# A nanobody on the ATP cone domain: CDR1, CDR2 and CDR3 at the interface

The target is an ATP cone domain-containing protein from Sarcina, possibly one domain of it.

Target sequence: MQVRKRNGFIRNFKTIKIEHSIINSANDVGIFLTESDIKLLVHEILYMITKVHKDSLSRVISTYELKGMVYCALINEGFSEVAESYMDIAFRKYS

Starting nanobody, numbered sequentially along the chain: QVQLQESGGGLVQAGGSLRLSCAASGNSFDIGRMGWYRQAPGKEREFVAAILRLGSTDYADSVKGRFTISRDNAKNTVYLQMNSLKPEDTAVYYCASGPDRYWGQGTQVTVSS

Co-folded model of the target and the binder:
């Protein structure tokens, strides 16, 4: 699966970039995430992607969709401060 | 604003089983991910198990295969089934919610040899 960036370029999907984004967002608000928290959140995000894109191996997901799924996973699991931090960082790139 | 109430701790012989419960009440958006931690005297609190609202689970290596975390979302209750208990499992067990912002009072588990 690939990701269409906001500048139009297409890149291979990498879970490590999602992990780093979540960790950085948590650090910005002083919340410690365990290794377990990160692993489970990433699994939830991957599950969301597969539900939206049933034949997703051949599909390109936009950066906007991906960031929305990360935000929703964080909110669903009670990490609201991290979700708000993540959204703030995510929208910084559009200003 | 989540309140957590733990129960099910006690004294058990090595090889035995216990089932811990943690009932959560309050804002359902804050309950989300639930976890179990434990703290033995003189040691730091350590992770035991976690479960997401959607049901995905994770375990510390020291308990994998022996402990099972589960939840009943209708009751906002998480459970920890502890089998094949060892003296090393002796600790106060704590339930936590969200980014470990809300904690229960703890329940003592003592495993005698």
């Amino acid at each position: 699966m690939q990701v269409r960036k906001r500048n139009g370029f297409i890149r291979n999907f990498k879970t490590i970039k999602i992990e780093h984004s979540i960790i950085n967002s948590a650090n910005d608000v002083g919340i410690f995430l365990t290794e377990s928290d990160i692993k489970l959140l990433v699994h939830e995000i991957l599950y969301m992607i597969t539900k939206v894109h049933k034949d997703s191996l051949s599909r390109v997901i936009s950066t906007y969709e991906l960031k929305g799924m990360v935000y929703c996973a964080l909110i669903n699991e009670g990490f609201s401060e991290v979700a708000e931090s993540y959204m703030d960082i995510a929208f910084r790139k559009y200003s | 604003q989540v309140q957590l109430q733990e129960s099910g701790g006690g004294l058990v012989q090595a090889g035995g089983s216990l089932r811990l419960s943690c009932a959560a009440s309050g804002n359902s958006f804050d309950i989300g991910r639930m976890g179990w931690y434990r703290q033995a005297p003189g040691k730091e609190r350590e992770f035991v198990a976690a479960i997401l609202r959607l049901g995905s689970t994770d375990y510390a290596d020291s308990v994998k295969g022996r402990f099972t975390i589960s939840r009943d979302n209708a009751k906002n209750t998480v459970y920890l089934q502890m089998n094949s208990l060892k003296p090393e499992d002796t600790a106060v067990y704590y339930c936590a919610s969200g980014p470990d912002r809300y904690w229960g009072q703890g329940t003592q588990v003592t495993v005698s040899s």

Every structure and every verdict on binding below was computed; no laboratory measurement of affinity supports them.

## The CDR1 arginine and the flanking loops

The first candidate combined two mutations, R to T at position 33 in CDR1 and A to H at position 50 in CDR2. Together they are expected to reduce affinity strongly, so the working design was kept. R33 had formed a salt bridge with target D37, packed against target F79 and hydrogen-bonded to target E77 through its backbone. A50 only grazed target S36 and L40. The candidate could not be placed reliably on the target. A likely factor is that threonine, being uncharged, cannot replace the salt bridge to D37, but the share due to H50 is unknown.

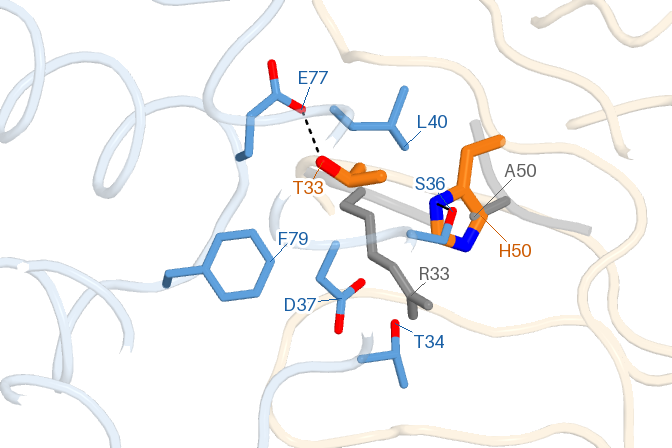
R33T and A50H in close-up, with the old side chains gray, the new ones orange and target residues including D37, L40, E77 and F79 blue. Dashes in these pictures mark polar contacts in a single prediction; the text follows the consensus of the predictions, so the two can differ.

The next candidate changed L to V at position 52 in CDR2 and R to K at position 101 in CDR3. It outperformed the working design in silico and replaced it. L52 had packed on target L40, E44 and E77; V52 kept L40 and E77 but not E44. K101 preserved the salt bridge with target E81, as expected when one positive charge replaces another. Elsewhere, R33 no longer packed on F79, nor D58 on S36. The contacts therefore do not explain the gain, and neither mutation can be credited alone.

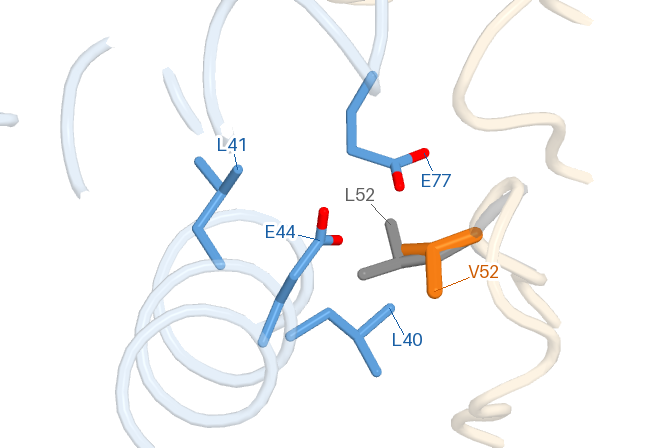
L52V in close-up, with target residues L40, L41, E44 and E77.

## The CDR1 loop beside N76 to S80

At position 30 in CDR1, D was changed to L. Computed binding went down, and the mutation was dropped. D30 had sat at the margin of the interface, lightly touching target G78 and S80, and L30 made only a faint contact with G78. Binder L54 gained packing on target Y47, which evidently did not compensate. Leucine removes a negative charge, which may matter here, although no charged partner was seen for D30.

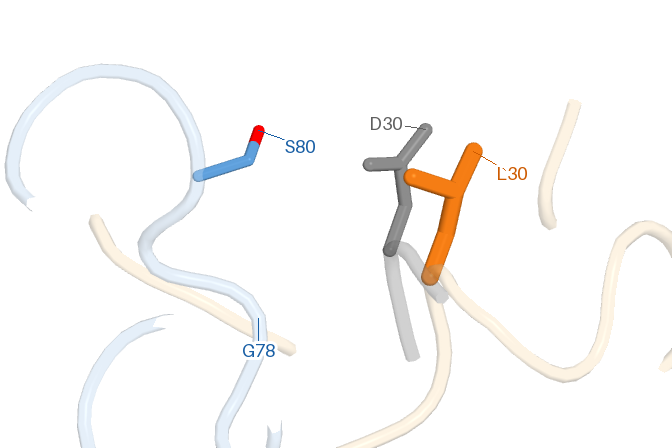
D30L in close-up, with target residues G78 and S80.

The same position was then changed from D to T. This candidate scored far below the working design, which stayed in place. The slight contacts of D30 with G78 and S80 disappeared, and T30 had no lasting contact with the target. Threonine is polar but, like leucine, uncharged, so the result fits a preference for an acidic residue. Such small contacts still cannot account for so large a drop.

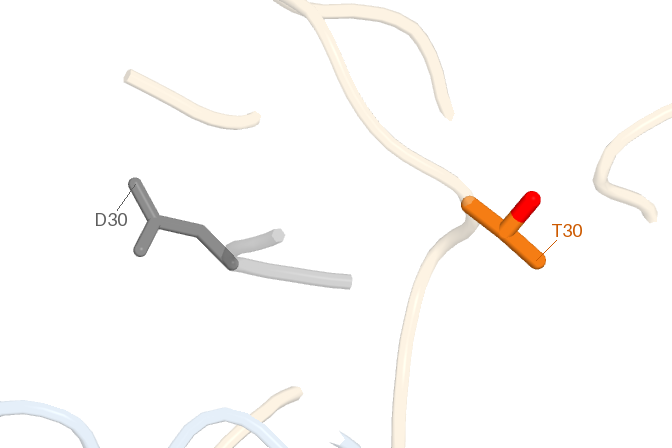
D30T in close-up, with the old binder laid onto the new pose and no target residue near enough to be drawn.

Another candidate paired R to S at position 33 with R to H at position 53 in CDR2. The pair is expected to reduce affinity sharply, and neither mutation was carried forward. R33 had held target D37 by a salt bridge and E77 by backbone hydrogen bonds. The R53 side chain had hydrogen-bonded to the backbone of target N76, while its own backbone bonded to E77. No dependable arrangement emerged for the variant. Serine is short and neutral, so losing the charge pairing with D37 probably contributed; the effect of H53 cannot be separated.

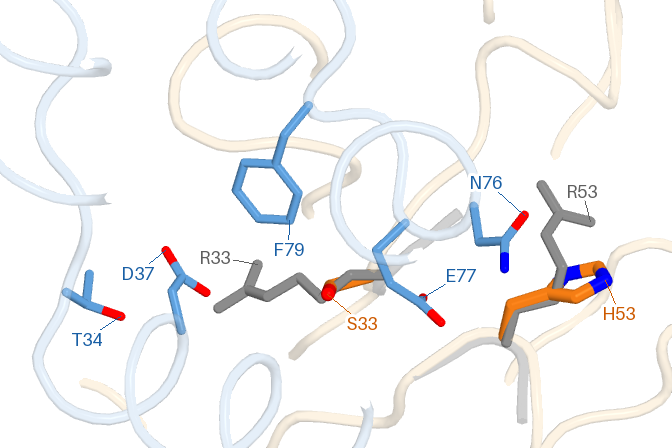
R33S and R53H in close-up, laid onto the earlier design's pose, with target residues including D37, N76, E77 and F79.

Next to that arginine, G was changed to D at position 32. The candidate underperformed badly in silico, leaving the working design unchanged. G32 had lain close to target N76, E77 and G78 with only light contact. The prediction no longer settled on a trustworthy position once aspartate was there. The mutation puts a side chain where there had been none, and its negative charge would be poorly suited to the neighborhood of E77.

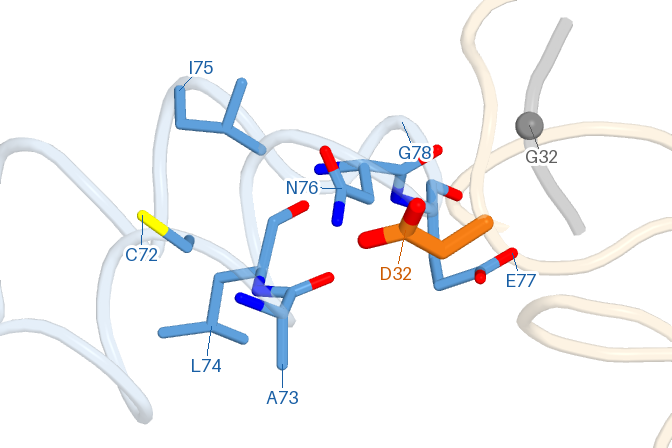
G32D in close-up, laid onto the earlier design's pose, with target residues including N76, E77 and G78.

## The CDR3 proline and the charged pairs

In CDR3, P was changed to Y at position 99. Computed binding fell steeply, and the proline was retained. P99 had packed on target I31 and F79, two hydrophobic residues in loops. With Y99, the modelled complex was too uncertain to show what replaced those contacts. Tyrosine is aromatic and could in principle suit a greasy surface, but it is much larger than proline, so crowding is a plausible cause.

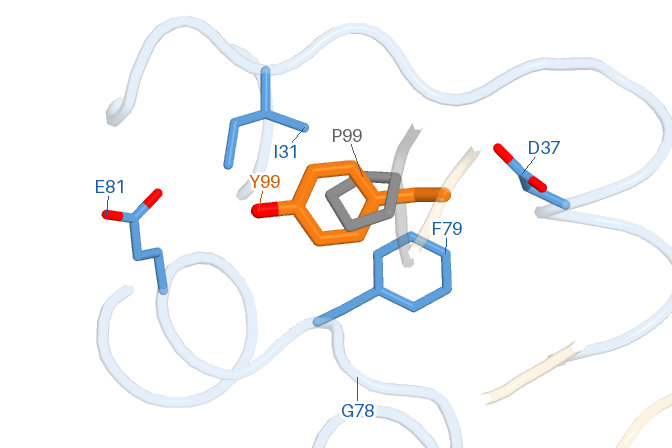
P99Y in close-up, with target residues including I31, D37, F79 and E81.

Position 33 was tested again, this time by R to N alone. The candidate scored far below the working design and was set aside. R33 had combined its salt bridge to target D37 with backbone hydrogen bonds to E77 and packing on that same residue. N33 gave no reliable binding arrangement. Asparagine is polar but carries no charge, so it could not restore the ionic pairing with D37. With no second mutation present, the loss belongs to this substitution.

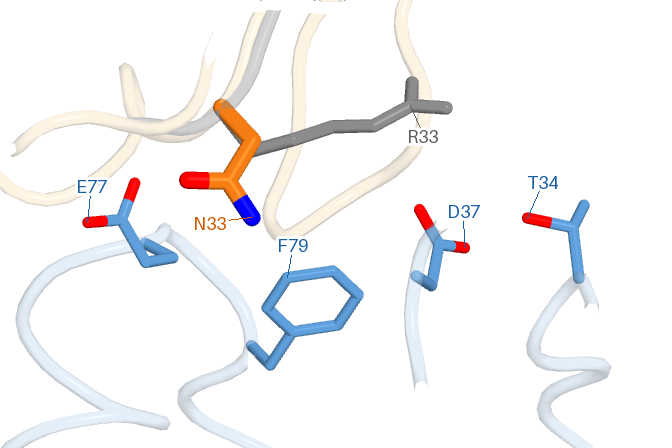
R33N in close-up, laid onto the earlier design's pose, with target residues T34, D37, E77 and F79.

A further candidate changed R to K at position 33 and D to L at position 58 in CDR2. It is expected to bind much more weakly, and the working design stood. Lysine keeps the positive charge that faced target D37. Leucine at 58, however, cannot reproduce D58's salt bridge with target K39 or its hydrogen bond to S36. The complex was not modelled with confidence, and losing the K39 pairing is a reasonable partial explanation. Whether K33 would be tolerated by itself remains open.

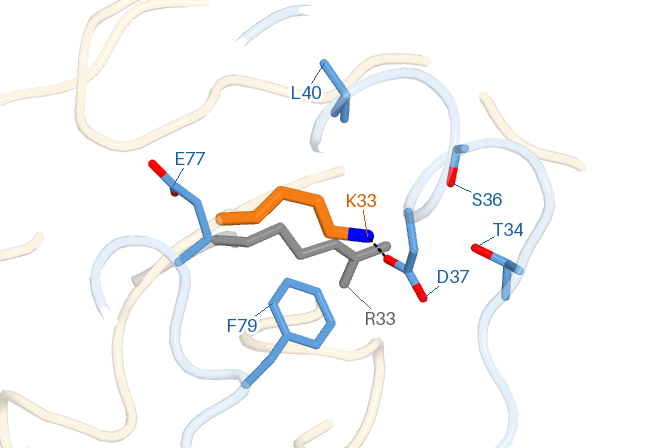
R33K in close-up, with target residues including D37, L40, E77 and F79.

R to Y at position 33 was then combined with R to T at position 53. This candidate scored below the working design and was not adopted. Here the nanobody moved to a different pose. Y33 packed on target I49, T50 and H53 and hydrogen-bonded to H53, while binder T53 lightly touched target H43. The original links to D37, N76 and E77 were gone. Neutral tyrosine cannot form R33's salt bridge, which may have favored the shift, though the two mutations cannot be disentangled.

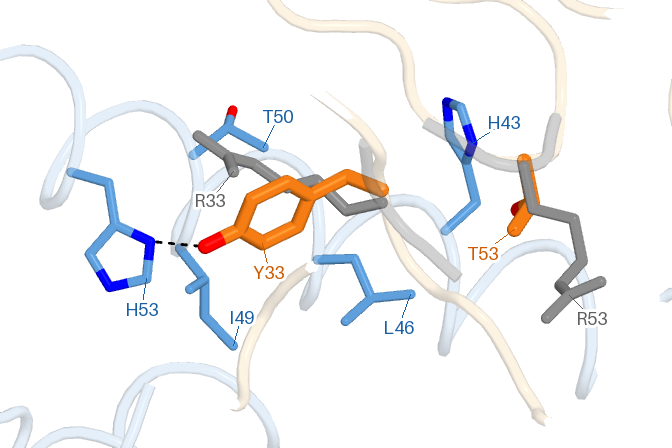
R33Y and R53T in close-up, with the old binder laid onto the new pose and target residues H43, L46, I49, T50 and H53.

## CDR2 facing H43, E44 and Y47

At position 54 in CDR2, L was changed to R. The mutation is expected to enhance affinity, and the candidate became the working design. L54 had packed on target E44. R54 kept that packing, added Y47 and formed a salt bridge with E44. Nearby, V52 regained packing on E44, and S56 gained a hydrogen bond to it. Placing a positive charge opposite an acidic residue is the simplest explanation for the improvement.

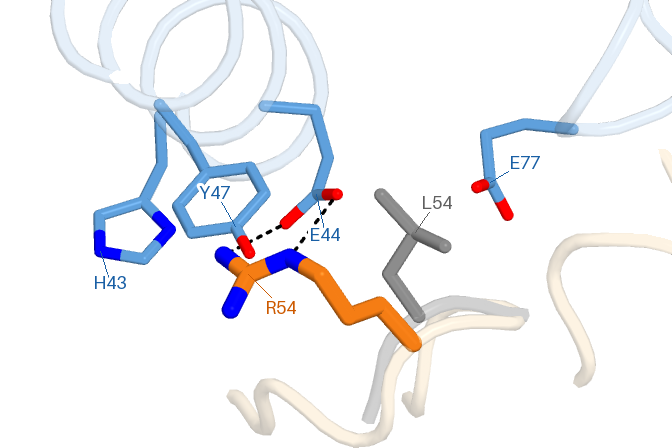
L54R in close-up, with target residues H43, E44, Y47 and E77.

The following candidate carried D to Y at position 58 and G to T at position 98 in CDR3. It fell far short of the working design in silico, and both original residues stayed. D58 had paired with target K39, hydrogen-bonded to S36 and packed on K39 and L40. G98 had only brushed target E77, G78 and F79. The new complex could not be resolved with confidence. Tyrosine lacks the negative charge that matched K39, a likely contributor, but the role of T98 is unknown.

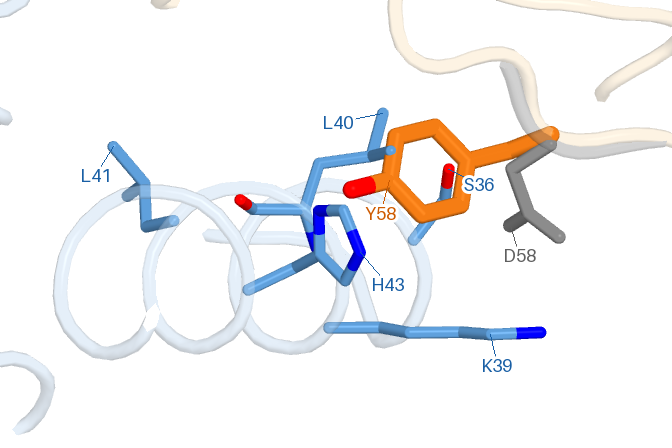
D58Y in close-up, laid onto the earlier design's pose, with target residues including S36, K39 and L40.

Two mutations came next, D to E at position 30 and S to V at position 56 in CDR2. Computed binding went up, and both were carried forward. E30 retained the negative charge and the same slight contact with target G78. S56 had hydrogen-bonded to target E44; V56 gave that up and packed on H43 instead. The nonpolar contact may help, but a hydrogen bond was lost in exchange, and the pair does not reveal which mutation brought the gain.

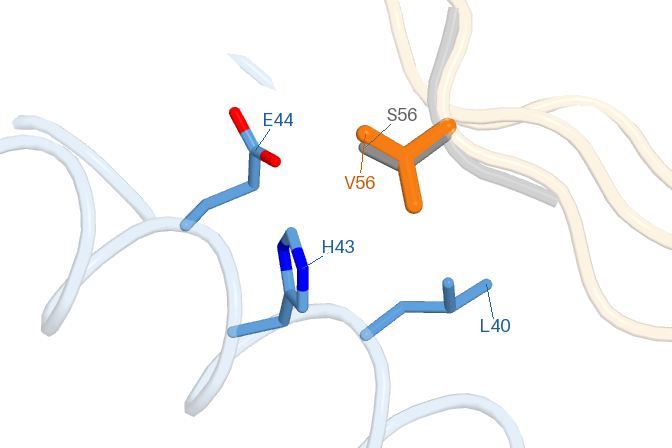
S56V in close-up, with target residues L40, H43 and E44.

## G32 and the CDR2 tip

G was changed to A at position 32, the CDR1 position beside target N76, E77 and G78. Even this small mutation is expected to reduce affinity severely, so glycine was kept. A32 packed on E77, where G32 had made only light contact. More contact thus did not mean better predicted binding. Alanine adds neither charge nor much bulk, which suggests that this tight spot has little room for any side chain.

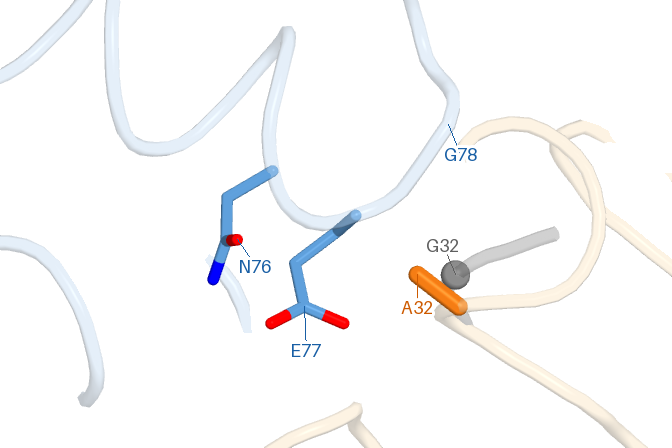
G32A in close-up, with target residues N76, E77 and G78.

The same G to A mutation at position 32 was then joined by R to N at position 54. The candidate scored far below the working design, which remained as it was. R54 had packed on target E44 and Y47 and formed a salt bridge with E44; neutral asparagine cannot supply that charge. The placement was unreliable. Because A32 alone had already proved very costly, the contribution of N54 cannot be read from this result.

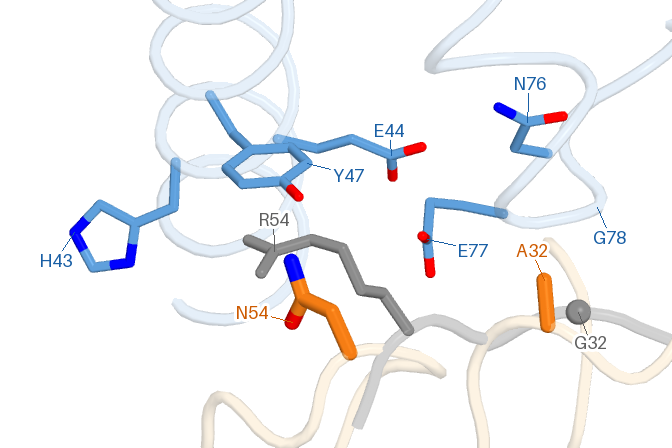
R54N and G32A in close-up, with target residues including E44, Y47, N76 and E77.

Two CDR2 positions were changed together, V to L at 52 and V to S at 56. Computed binding went down, and the valines stayed. L52 packed on the same target residues as V52: L40, E44 and E77. S56, by contrast, only skimmed L40, H43 and E44, whereas V56 had packed on H43. Losing that nonpolar packing may explain part of the decline, but L52 could also have contributed.

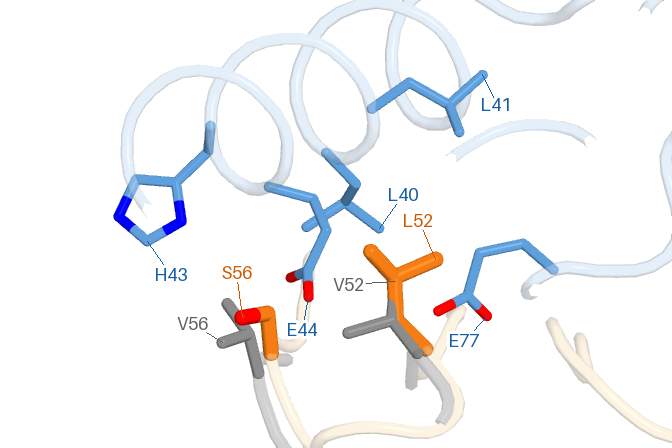
V52L and V56S in close-up, with target residues L40, L41, H43, E44 and E77.

Another pair placed F for G at position 32 and D for R at position 53. It underperformed by a wide margin in silico and was rejected. G32 had sat close to N76, E77 and G78, and the R53 side chain had hydrogen-bonded to the backbone of N76. No convincing pose was obtained. Phenylalanine is far bulkier than glycine, and aspartate brings negative charge near target E77; either could be harmful, and the pair does not separate them.

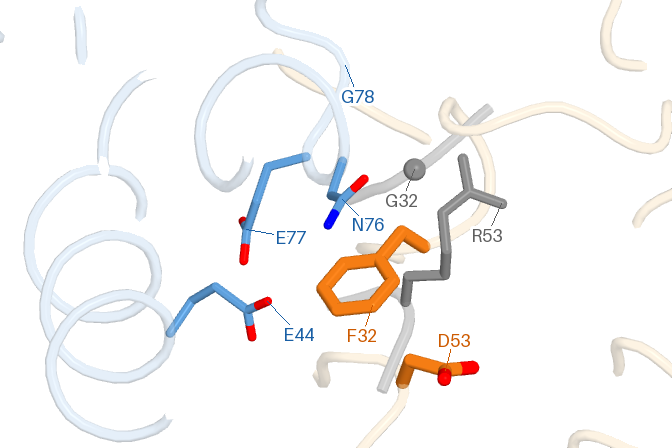
G32F and R53D in close-up, with target residues E44, N76, E77 and G78.

At position 54, R was changed to L. The candidate is expected to bind far more weakly, so the arginine was retained. L54 still packed on target E44 and Y47, but the salt bridge with E44 was gone. V52 lost its packing on E44, while V56 gained L40. Since the packing at 54 survived, the missing charge pairing is the likeliest reason for the drop.

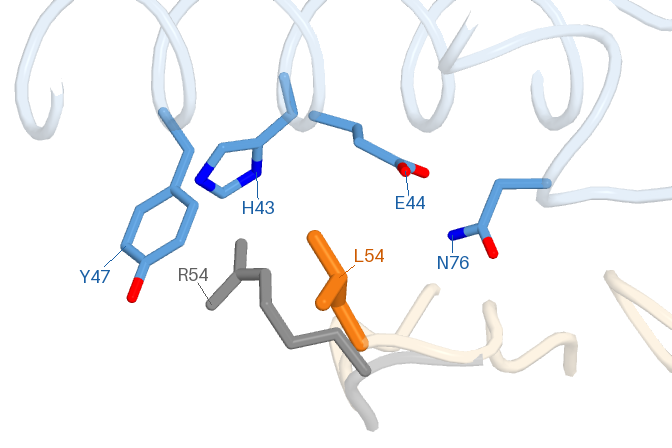
R54L in close-up, with target residues H43, E44, Y47 and N76.

## The assembled interface

The best design overall was the one carrying D30E, L52V, L54R, S56V and R101K. It is predicted to bind far better than the starting nanobody, with a confidently modelled interface.

Best design: QVQLQESGGGLVQAGGSLRLSCAASGNSFEIGRMGWYRQAPGKEREFVAAIVRRGVTDYADSVKGRFTISRDNAKNTVYLQMNSLKPEDTAVYYCASGPDKYWGQGTQVTVSS

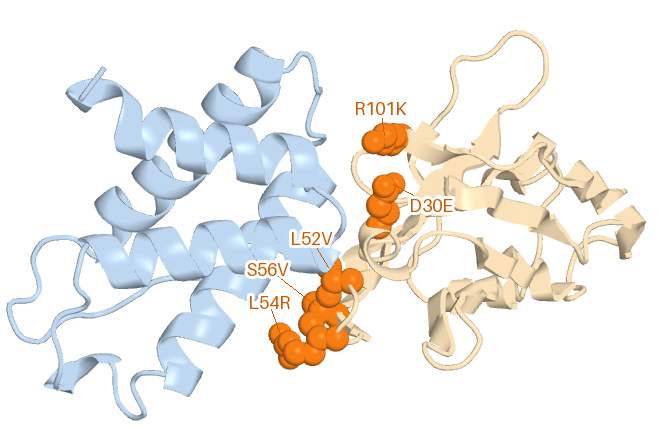
The whole complex, with the target pale blue, the nanobody pale orange and the side chains that differ from the start shown as orange spheres.

## What this target wants from a binder

The predictions favor arginine at 33, where it pairs with target D37 while its backbone holds E77. Neutral replacements all lost, though only asparagine was tested alone; lysine remains unresolved because it came with D58L. Position 32 should stay glycine: alanine alone was very costly, and aspartate and phenylalanine fared no better.

In CDR2, a positive side chain at 54 suits target E44, as the exchanges between leucine and arginine showed in both directions. Keeping an acid at 58, opposite K39, and arginine at 53, beside N76, is prudent, but their replacements were tested only in pairs. Small nonpolar valines at 52 and 56 are favored with the same caution.

In CDR3, compact proline at 99 suits I31 and F79, and tyrosine is best avoided. A positive residue at 101 can pair with E81; lysine is compatible with that, though not proven better than arginine. At 30, an acidic residue looks safest, for reasons the contacts leave unclear. D100 lies near the like-charged D37 and was never varied, so it remains an open question.